# Fitting a minibinder to an acidic protein surface

How can a binder grip a surface where greasy side chains lie among negative charges? Covering hydrocarbon is generally favorable, but pulling water away from a carboxylate is costly unless a polar partner takes its place. This site on acyl carrier protein from Bacteroidota poses that problem for a 94-residue minibinder.

Target sequence: MYINDVKMNWEEVIEETRDFLSEEFEIDRNLILPENNLKDTLDLDSLDYVDLVVLIEENLNIKITGEDFKEIVTFGDFFKLVRKKLAL

Starting binder: SRERYEKIKRLLERIHRMVNNASTIDDARSAANYLRMLFPHLAENKEAVKVMNVYFAKIDEVIKDPNKLEEAKDILYEMIDIMYSATEEMIANL

Predicted complex (target, then binder):
């Protein structure tokens, strides 16, 4: 798996994802925990949802649809989806 | 608000980079979908709405053909330019 032209394992992908989510949404990365509610923690509205899916494609080169997102409640759900899309 | 329009401009810049880097028609379709998701936030700019509806119809047809990536990218660049200008107009009228 390559991010910014660097091959990464799954643990590195998780940490990189926590970093860019923390930076983009200006939240403490320690709040980005598998058990925490994604929408509440990131304070997402309709524009922020666009921000999230664009950010993910930009950084991870995966495409997340509205249908995919309907099943995501926690960051754990989100990371599981990311892992599946990356075939890791 | 100004904050939301500045955020839209930042997202348009990101989508522009995605179009630059697009290598498949699926990449172009994804970029078009992002623009469609942003577009309702500019609905008060009536001139932009009329123009963009024409462009959404055009890109929807072009992305059906996997061999038309370069045509799709050209359309997407125009759409991004229109939406960026429309957003700047909204900021100027605050």
């Amino acid at each position: 798996m390559y991010i910014n032209d660097v091959k990464m394992n799954w643990e590195e992908v998780i940490e990189e994802t926590r970093d860019f989510l923390s930076e983009e949404f200006e939240i403490d990365r320690n709040l980005i925990l598998p058990e925490n509610n994604l929408k509440d923690t990131l304070d997402l509205d309709s524009l922020d949802y666009v921000d999230l899916v664009v950010l993910i494609e930009e950084n991870l080169n995966i495409k997340i649809t509205g249908e995919d997102f309907k099943e995501i409640v926690t960051f754990g759900d989100f990371f599981k989806l990311v892992r599946k899309k990356l075939a890791l | 608000s100004r904050e939301r329009y500045e955020k839209i401009k930042r997202l348009l810049e990101r989508i522009h980079r995605m179009v630059n880097n697009a290598s498949t028609i699926d990449d172009a379709r994804s970029a078009a979908n992002y623009l469609r998701m942003l577009f309702p936030h500019l609905a008060e700019n009536k001139e932009a709405v009329k123009v963009m509806n024409v462009y959404f119809a055009k890109i929807d047809e072009v992305i059906k053909d996997p061999n038309k990536l370069e045509e799709a990218k050209d359309i997407l660049y125009e759409m991004i330019d229109i939406m960026y200008s429309a957003t700047e107009e909204m900021i100027a009228n605050l």

All structures and changes in binding described here are computed, not measured. Each mutant is built on the running best, initially the starting binder, and compared with it.

## 1. M37I

Problem: Met37, on the binder's second helix, rests against the target's Tyr49 and Val50. What happens with isoleucine in its place?

Solution: Predicted binding is weaker. Ile37 touches the same pair, but the target's Glu57 loses its hydrogen bond to binder Ser30 and its packing with binder Tyr34. The branched side chain may shift how the helix sits.

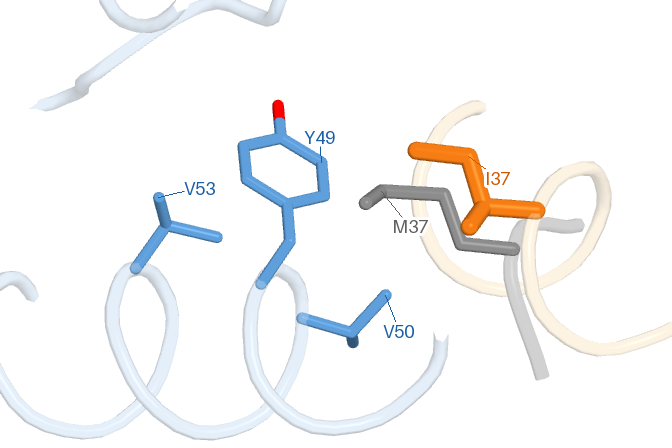
M37I beside target Tyr49, Val50 and Val53, with the old side chain gray, the new one orange and target residues blue. The close-ups each come from a single predicted structure, whose polar contacts are dashed; the discussion ignores those that don't recur across predictions.

## 2. D27M and S30V

Problem: On the second helix, Asp27 forms a salt bridge with target Lys63 but lies near the like-charged Glu57. Binder Ser30 hydrogen-bonds to that glutamate and touches the lysine. How do two nonpolar replacements fare?

Solution: The calculation strongly disfavors them. No reliable bound arrangement emerges. Loss of polar partners is a plausible cause, though the two mutations cannot be judged separately here.

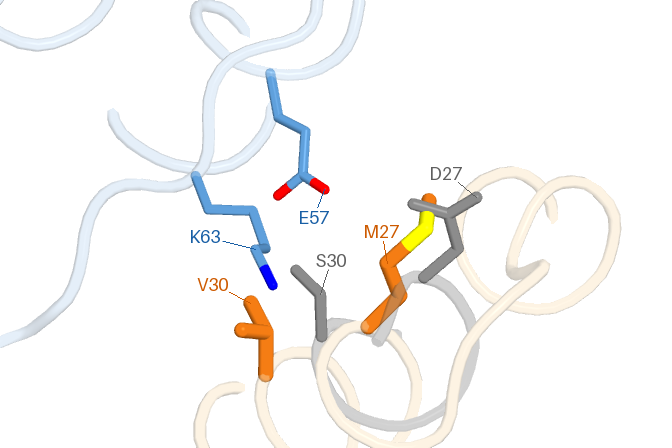
D27M and S30V with target Glu57 and Lys63.

## 3. R14M

Problem: Arg14, on the binder's first helix, makes salt bridges to target Glu24, Asp51 and Glu58 and leans on Val54. What does methionine do here?

Solution: R14M is predicted to boost binding and becomes the running best. Met14 lies against target Val54 and Leu55, while binder Arg10 picks up Glu24 and binder Ile15 reaches Val54. A flexible nonpolar chain probably suits this patch, with a neighbor taking over some of the charge pairing.

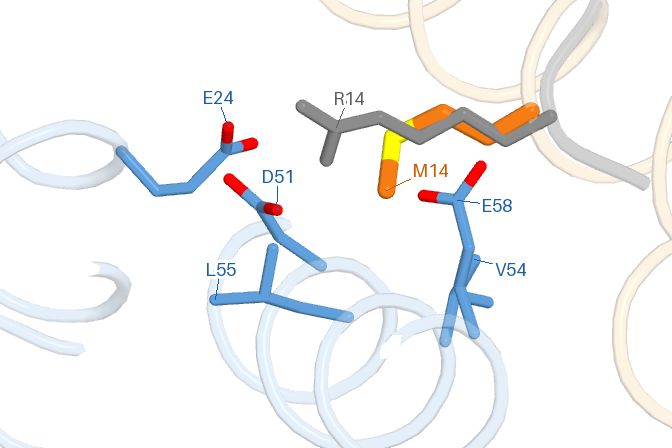
R14M among target Glu24, Asp51, Val54, Leu55 and Glu58.

## 4. M14R and S30T

Problem: Binder Met14 covers target Val54 and Leu55, and binder Ser30 engages Glu57 and Lys63. What if they become arginine and threonine?

Solution: This mutant underperforms in silico. Arg14 regains its salt bridges, but binder Arg10 loses its own and Ile15 leaves target Val54. Thr30, despite its hydroxyl, makes no hydrogen bond to Glu57. Either mutation could contribute.

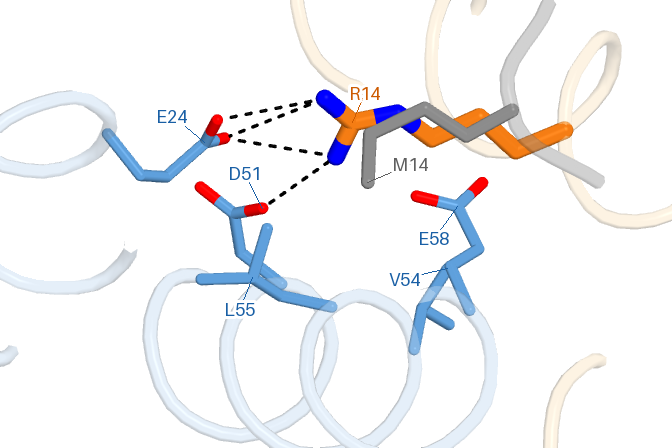
M14R with target Glu24, Asp51, Val54, Leu55 and Glu58.

## 5. N21R

Problem: Asn21, on the first helix, has no consistent contact with the target. Does a longer, positive side chain matter?

Solution: Predicted binding is about the same, so the mutation is not kept. Arg21 only grazes target Glu58, probably too lightly to count. Binder Met14 and Met18 gain some packing, while Leu11 loses touch with target Leu47.

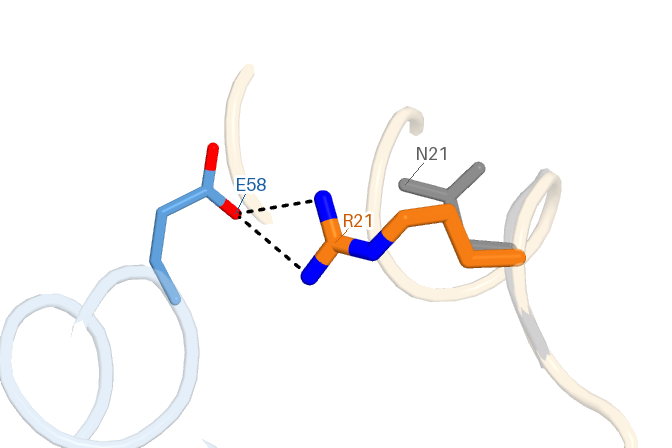
N21R near target Glu58.

## 6. R10Y and R17N

Problem: Along the first helix, Arg10 pairs with target Glu24 and Asp51, and Arg17 with target Glu58. How do neutral polar groups compare?

Solution: The pair is disfavored by the calculation. Tyr10 touches and hydrogen-bonds to Glu24, Asn17 hydrogen-bonds to Glu58, and binder Ile15 loses target Val54. These bonds may not repay the lost charge attraction, though neither mutation is tested alone.

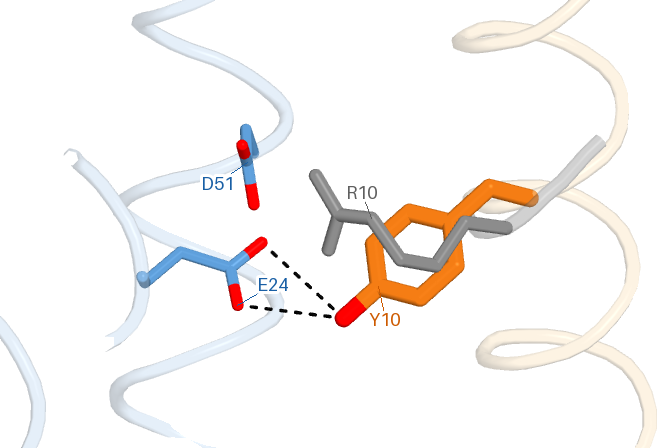
R10Y beside target Glu24 and Asp51.

## 7. S30V

Problem: Binder Ser30 hydrogen-bonds to target Glu57 and sits against Lys63. What is the effect of valine with no accompanying mutation?

Solution: Predicted binding is much weaker. Val30 still touches Lys63 but has no hydroxyl for Glu57, which also loses its packing with binder Tyr34. New contacts on the first helix do not compensate, suggesting that this carboxylate needs its small polar partner.

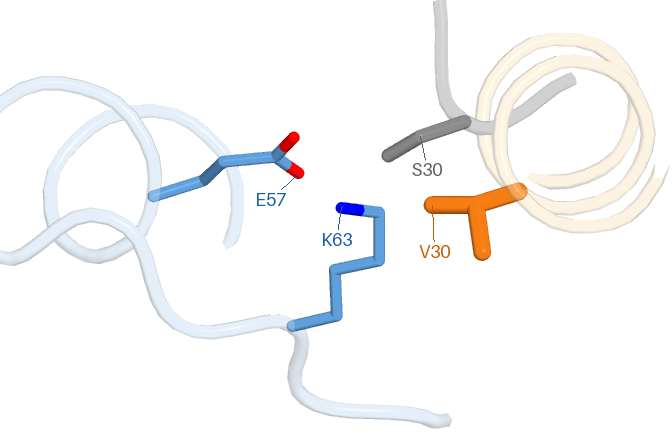
S30V with target Glu57 and Lys63.

## 8. L11F and D27L

Problem: Leu11, on the first helix, nestles against target Leu47 and Asp51, while binder Asp27 pairs with Lys63. What follows from phenylalanine at 11 and leucine at 27?

Solution: The combination is predicted to be severely damaging. The model finds no dependable placement for the binder. Crowding by the ring, loss of the salt bridge, or both could be responsible.

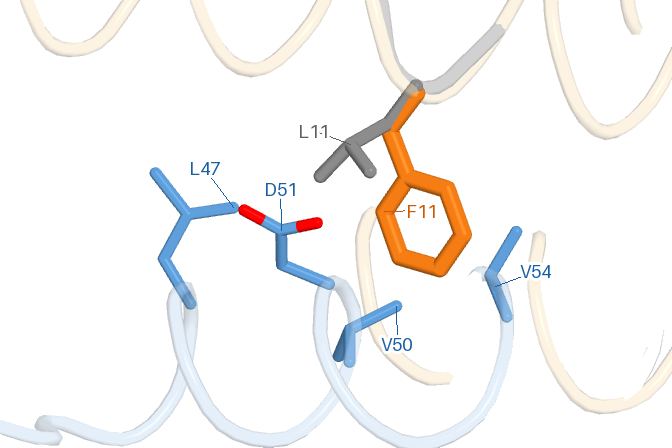
L11F, laid onto the earlier design's pose, with target Leu47, Val50, Asp51 and Val54.

## 9. M37E

Problem: Binder Met37 contacts target Tyr49 and Val50. How does glutamate, similar in length but charged, perform?

Solution: It underperforms badly in silico, leaving the bound geometry uncertain. A carboxylate here would probably have to shed water against a nonpolar patch while being repelled by the acidic target.

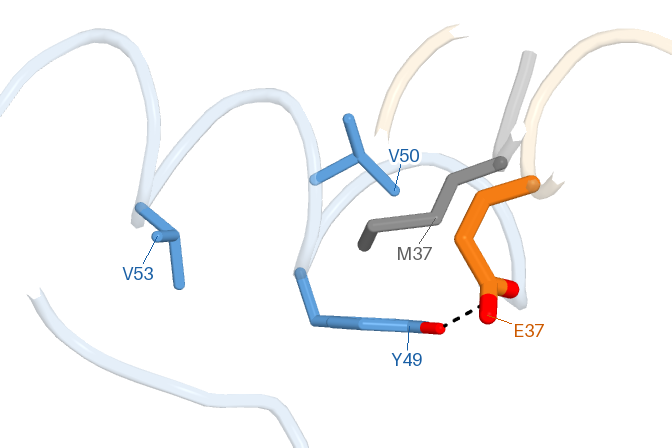
M37E with target Tyr49, Val50 and Val53.

## 10. M18L

Problem: Met18, on the first helix, lies against target Glu57. What changes with leucine?

Solution: Predicted binding is stronger, and M18L joins R14M in the running best. Leu18 touches both Glu57 and Glu58, perhaps fitting their hydrocarbon stems with less flexibility to lose. The contacts explain this only partly, since binder Arg10 loses its bridge to Asp51 and binder Tyr34 its packing with Glu57.

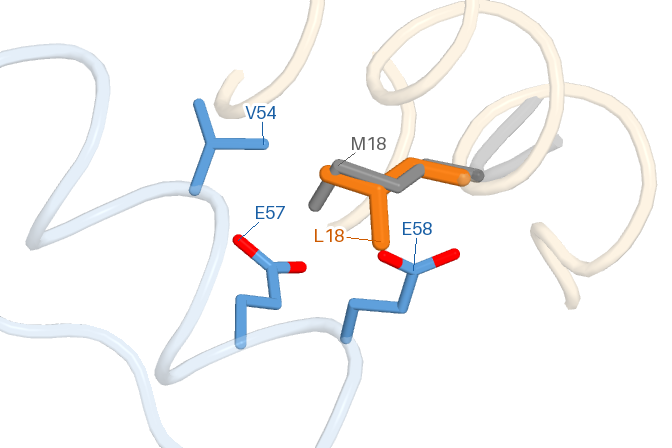
M18L near target Val54, Glu57 and Glu58.

## 11. D27Y

Problem: Binder Asp27 is attracted to target Lys63 but close to the negative Glu57. How does uncharged tyrosine alter the balance?

Solution: D27Y is predicted to diminish binding. Tyr27 hydrogen-bonds to target Asn61 and rests on Lys63, but the salt bridge disappears, as does binder Ser30's bond to Glu57. Those losses seem to outweigh any relief from repulsion.

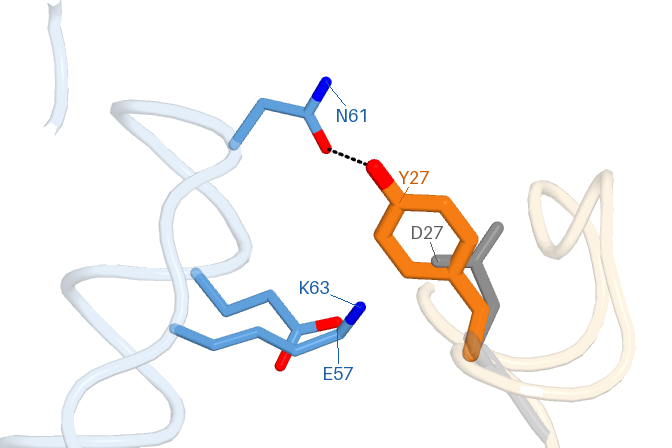
D27Y among target Glu57, Asn61 and Lys63.

## 12. L11A

Problem: Binder Leu11 meets target Leu47 and Asp51. What if it is trimmed to alanine?

Solution: The mutant is heavily disfavored by the calculation. Ala11 scarcely reaches Asp51, and binder Lys7 loses its packing and salt bridge with that residue. The short side chain likely leaves a gap in the interface.

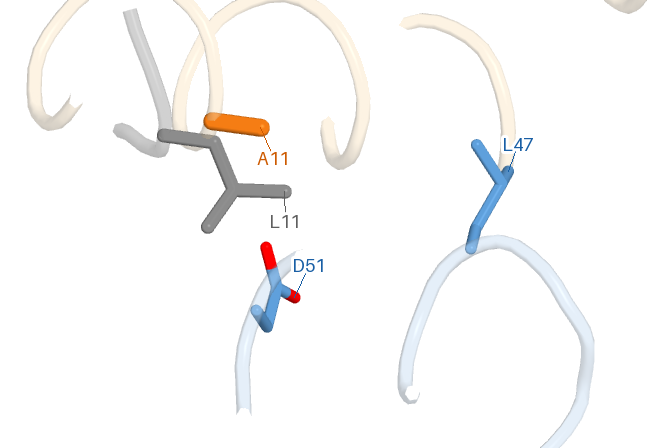
L11A beside target Leu47 and Asp51.

## 13. R4N and L11W

Problem: Arg4, early in the first helix, pairs with target Asp45 and touches Leu47. Binder Leu11 contacts Leu47 and Asp51. How do asparagine and tryptophan fare in their respective places?

Solution: Predicted binding is far weaker, and no convincing complex forms in the model. Tryptophan may be too bulky, consistent with the phenylalanine mutant, but both rings come with a second mutation that clouds the cause.

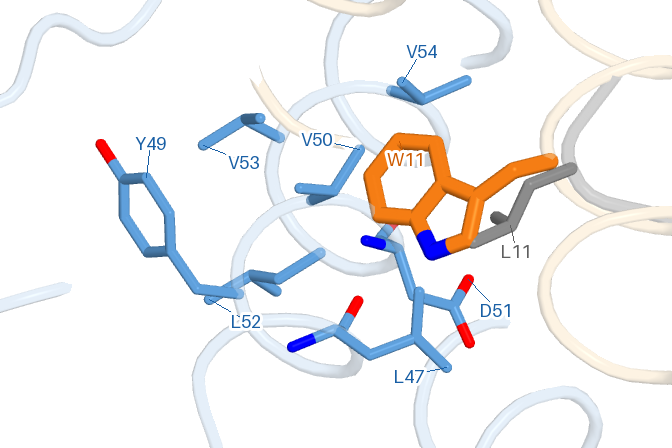
L11W, laid onto the earlier design's pose, with target residues including Leu47, Val50, Asp51 and Val54.

## 14. K7Y and N21R

Problem: Lys7, on the first helix, touches target Leu47 and forms salt bridges with Asp48 and Asp51. Binder Asn21 has no lasting partner. What do tyrosine at 7 and arginine at 21 do together?

Solution: This mutant outperforms the running best in silico, and both mutations are kept. Tyr7 lies against all three target residues and hydrogen-bonds to both aspartates. Arg21 rests on target Glu58 and hydrogen-bonds to the backbone of Glu57 and Glu58. N21R alone makes little difference in mutant 5, but it lacks these bonds there, so either mutation or both may supply the gain.

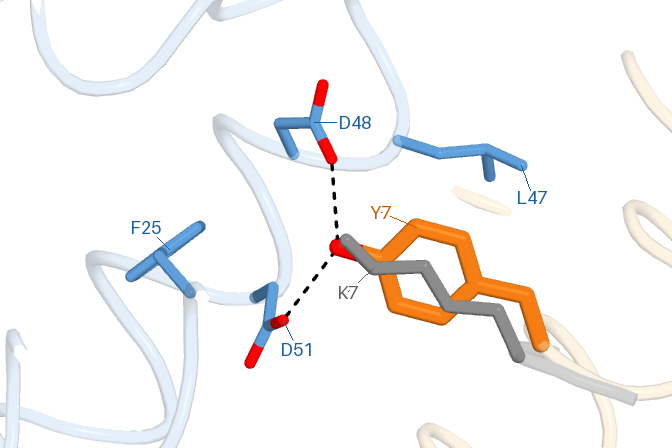
K7Y with target Phe25, Leu47, Asp48 and Asp51.

## 15. R4Y

Problem: Binder Arg4 bridges to target Asp45 and leans on Leu47. What does tyrosine make of this position?

Solution: R4Y is predicted to be tolerated, with no clear gain, so Arg4 stays. Tyr4 keeps the Leu47 contact without the salt bridge, suggesting that this charge pair is replaceable.

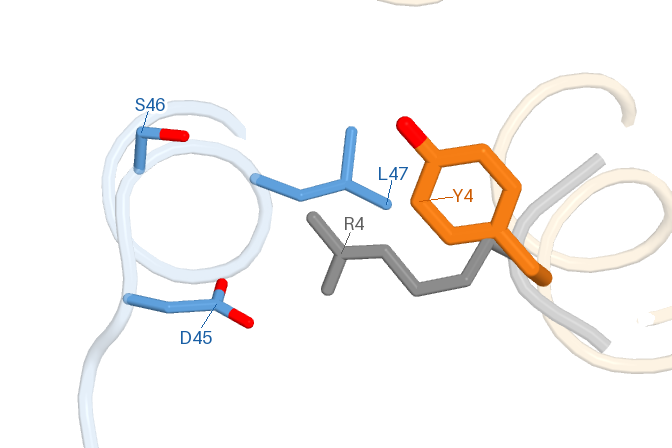
R4Y near target Asp45, Ser46 and Leu47.

## 16. M14F

Problem: Binder Met14 sits on target Val54 and Leu55. How does an aromatic ring compare?

Solution: The calculation disfavors it, and methionine stays. Phe14 keeps both contacts and adds Glu58, but binder Ile15 loses Val54, just as with arginine at 14. The larger side chains may keep this neighbor from settling onto the target.

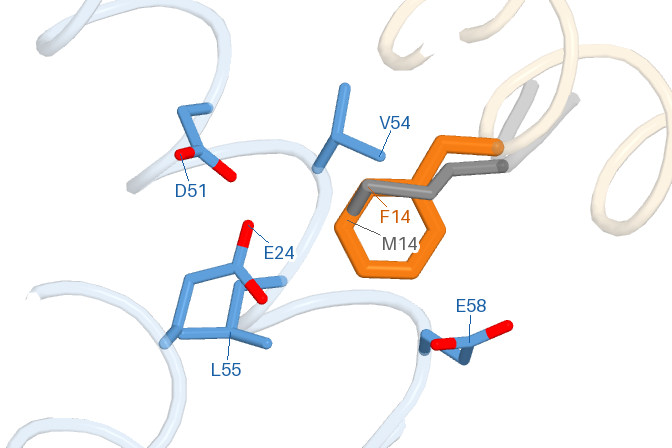
M14F among target Glu24, Asp51, Val54, Leu55 and Glu58.

## What does this target want from a binder?

The overall best carries K7Y, R14M, M18L and N21R. Its predicted binding is far stronger than the starting binder's, and its interface is modelled with confidence.

Final binder: SRERYEYIKRLLEMIHRLVNRASTIDDARSAANYLRMLFPHLAENKEAVKVMNVYFAKIDEVIKDPNKLEEAKDILYEMIDIMYSATEEMIANL

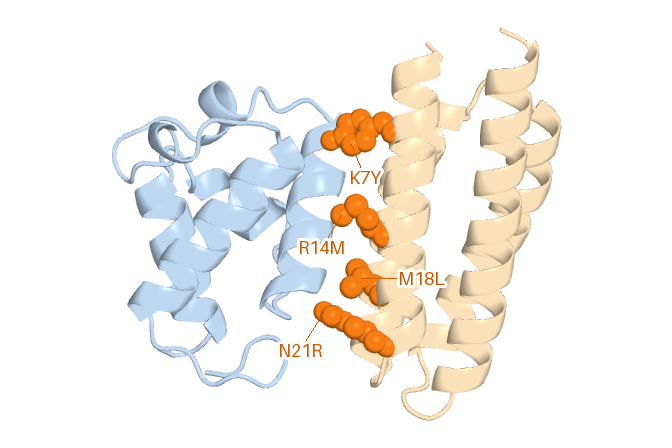
The final complex, with the target pale blue, the binder pale orange and side chains that differ from the start as orange spheres.

The predictions favor medium-sized nonpolar side chains along the middle of the interface: binder Leu11 against target Val50 and Asp51, Met14 and Ile15 around target Val54, Leu18 beside target Glu57 and Glu58, and Met37 on target Tyr49 and Val50.

Around these, they favor polar partners for the target's charges, notably binder Ser30 for Glu57 and binder Asp27 for Lys63. Binder Arg10 and Arg17 are supported as a pair, as are Tyr7 and Arg21, while position 4 accepts arginine or tyrosine.

The calculations argue most strongly against alanine at 11, valine at 30 and glutamate at 37. They also disfavor arginine or phenylalanine at 14, tyrosine at 27, isoleucine at 37 and, less certainly, aromatic rings at 11. Even on this acidic target, a side chain that fits and preserves its neighbors' contacts can be predicted to do better than one that offers more salt bridges.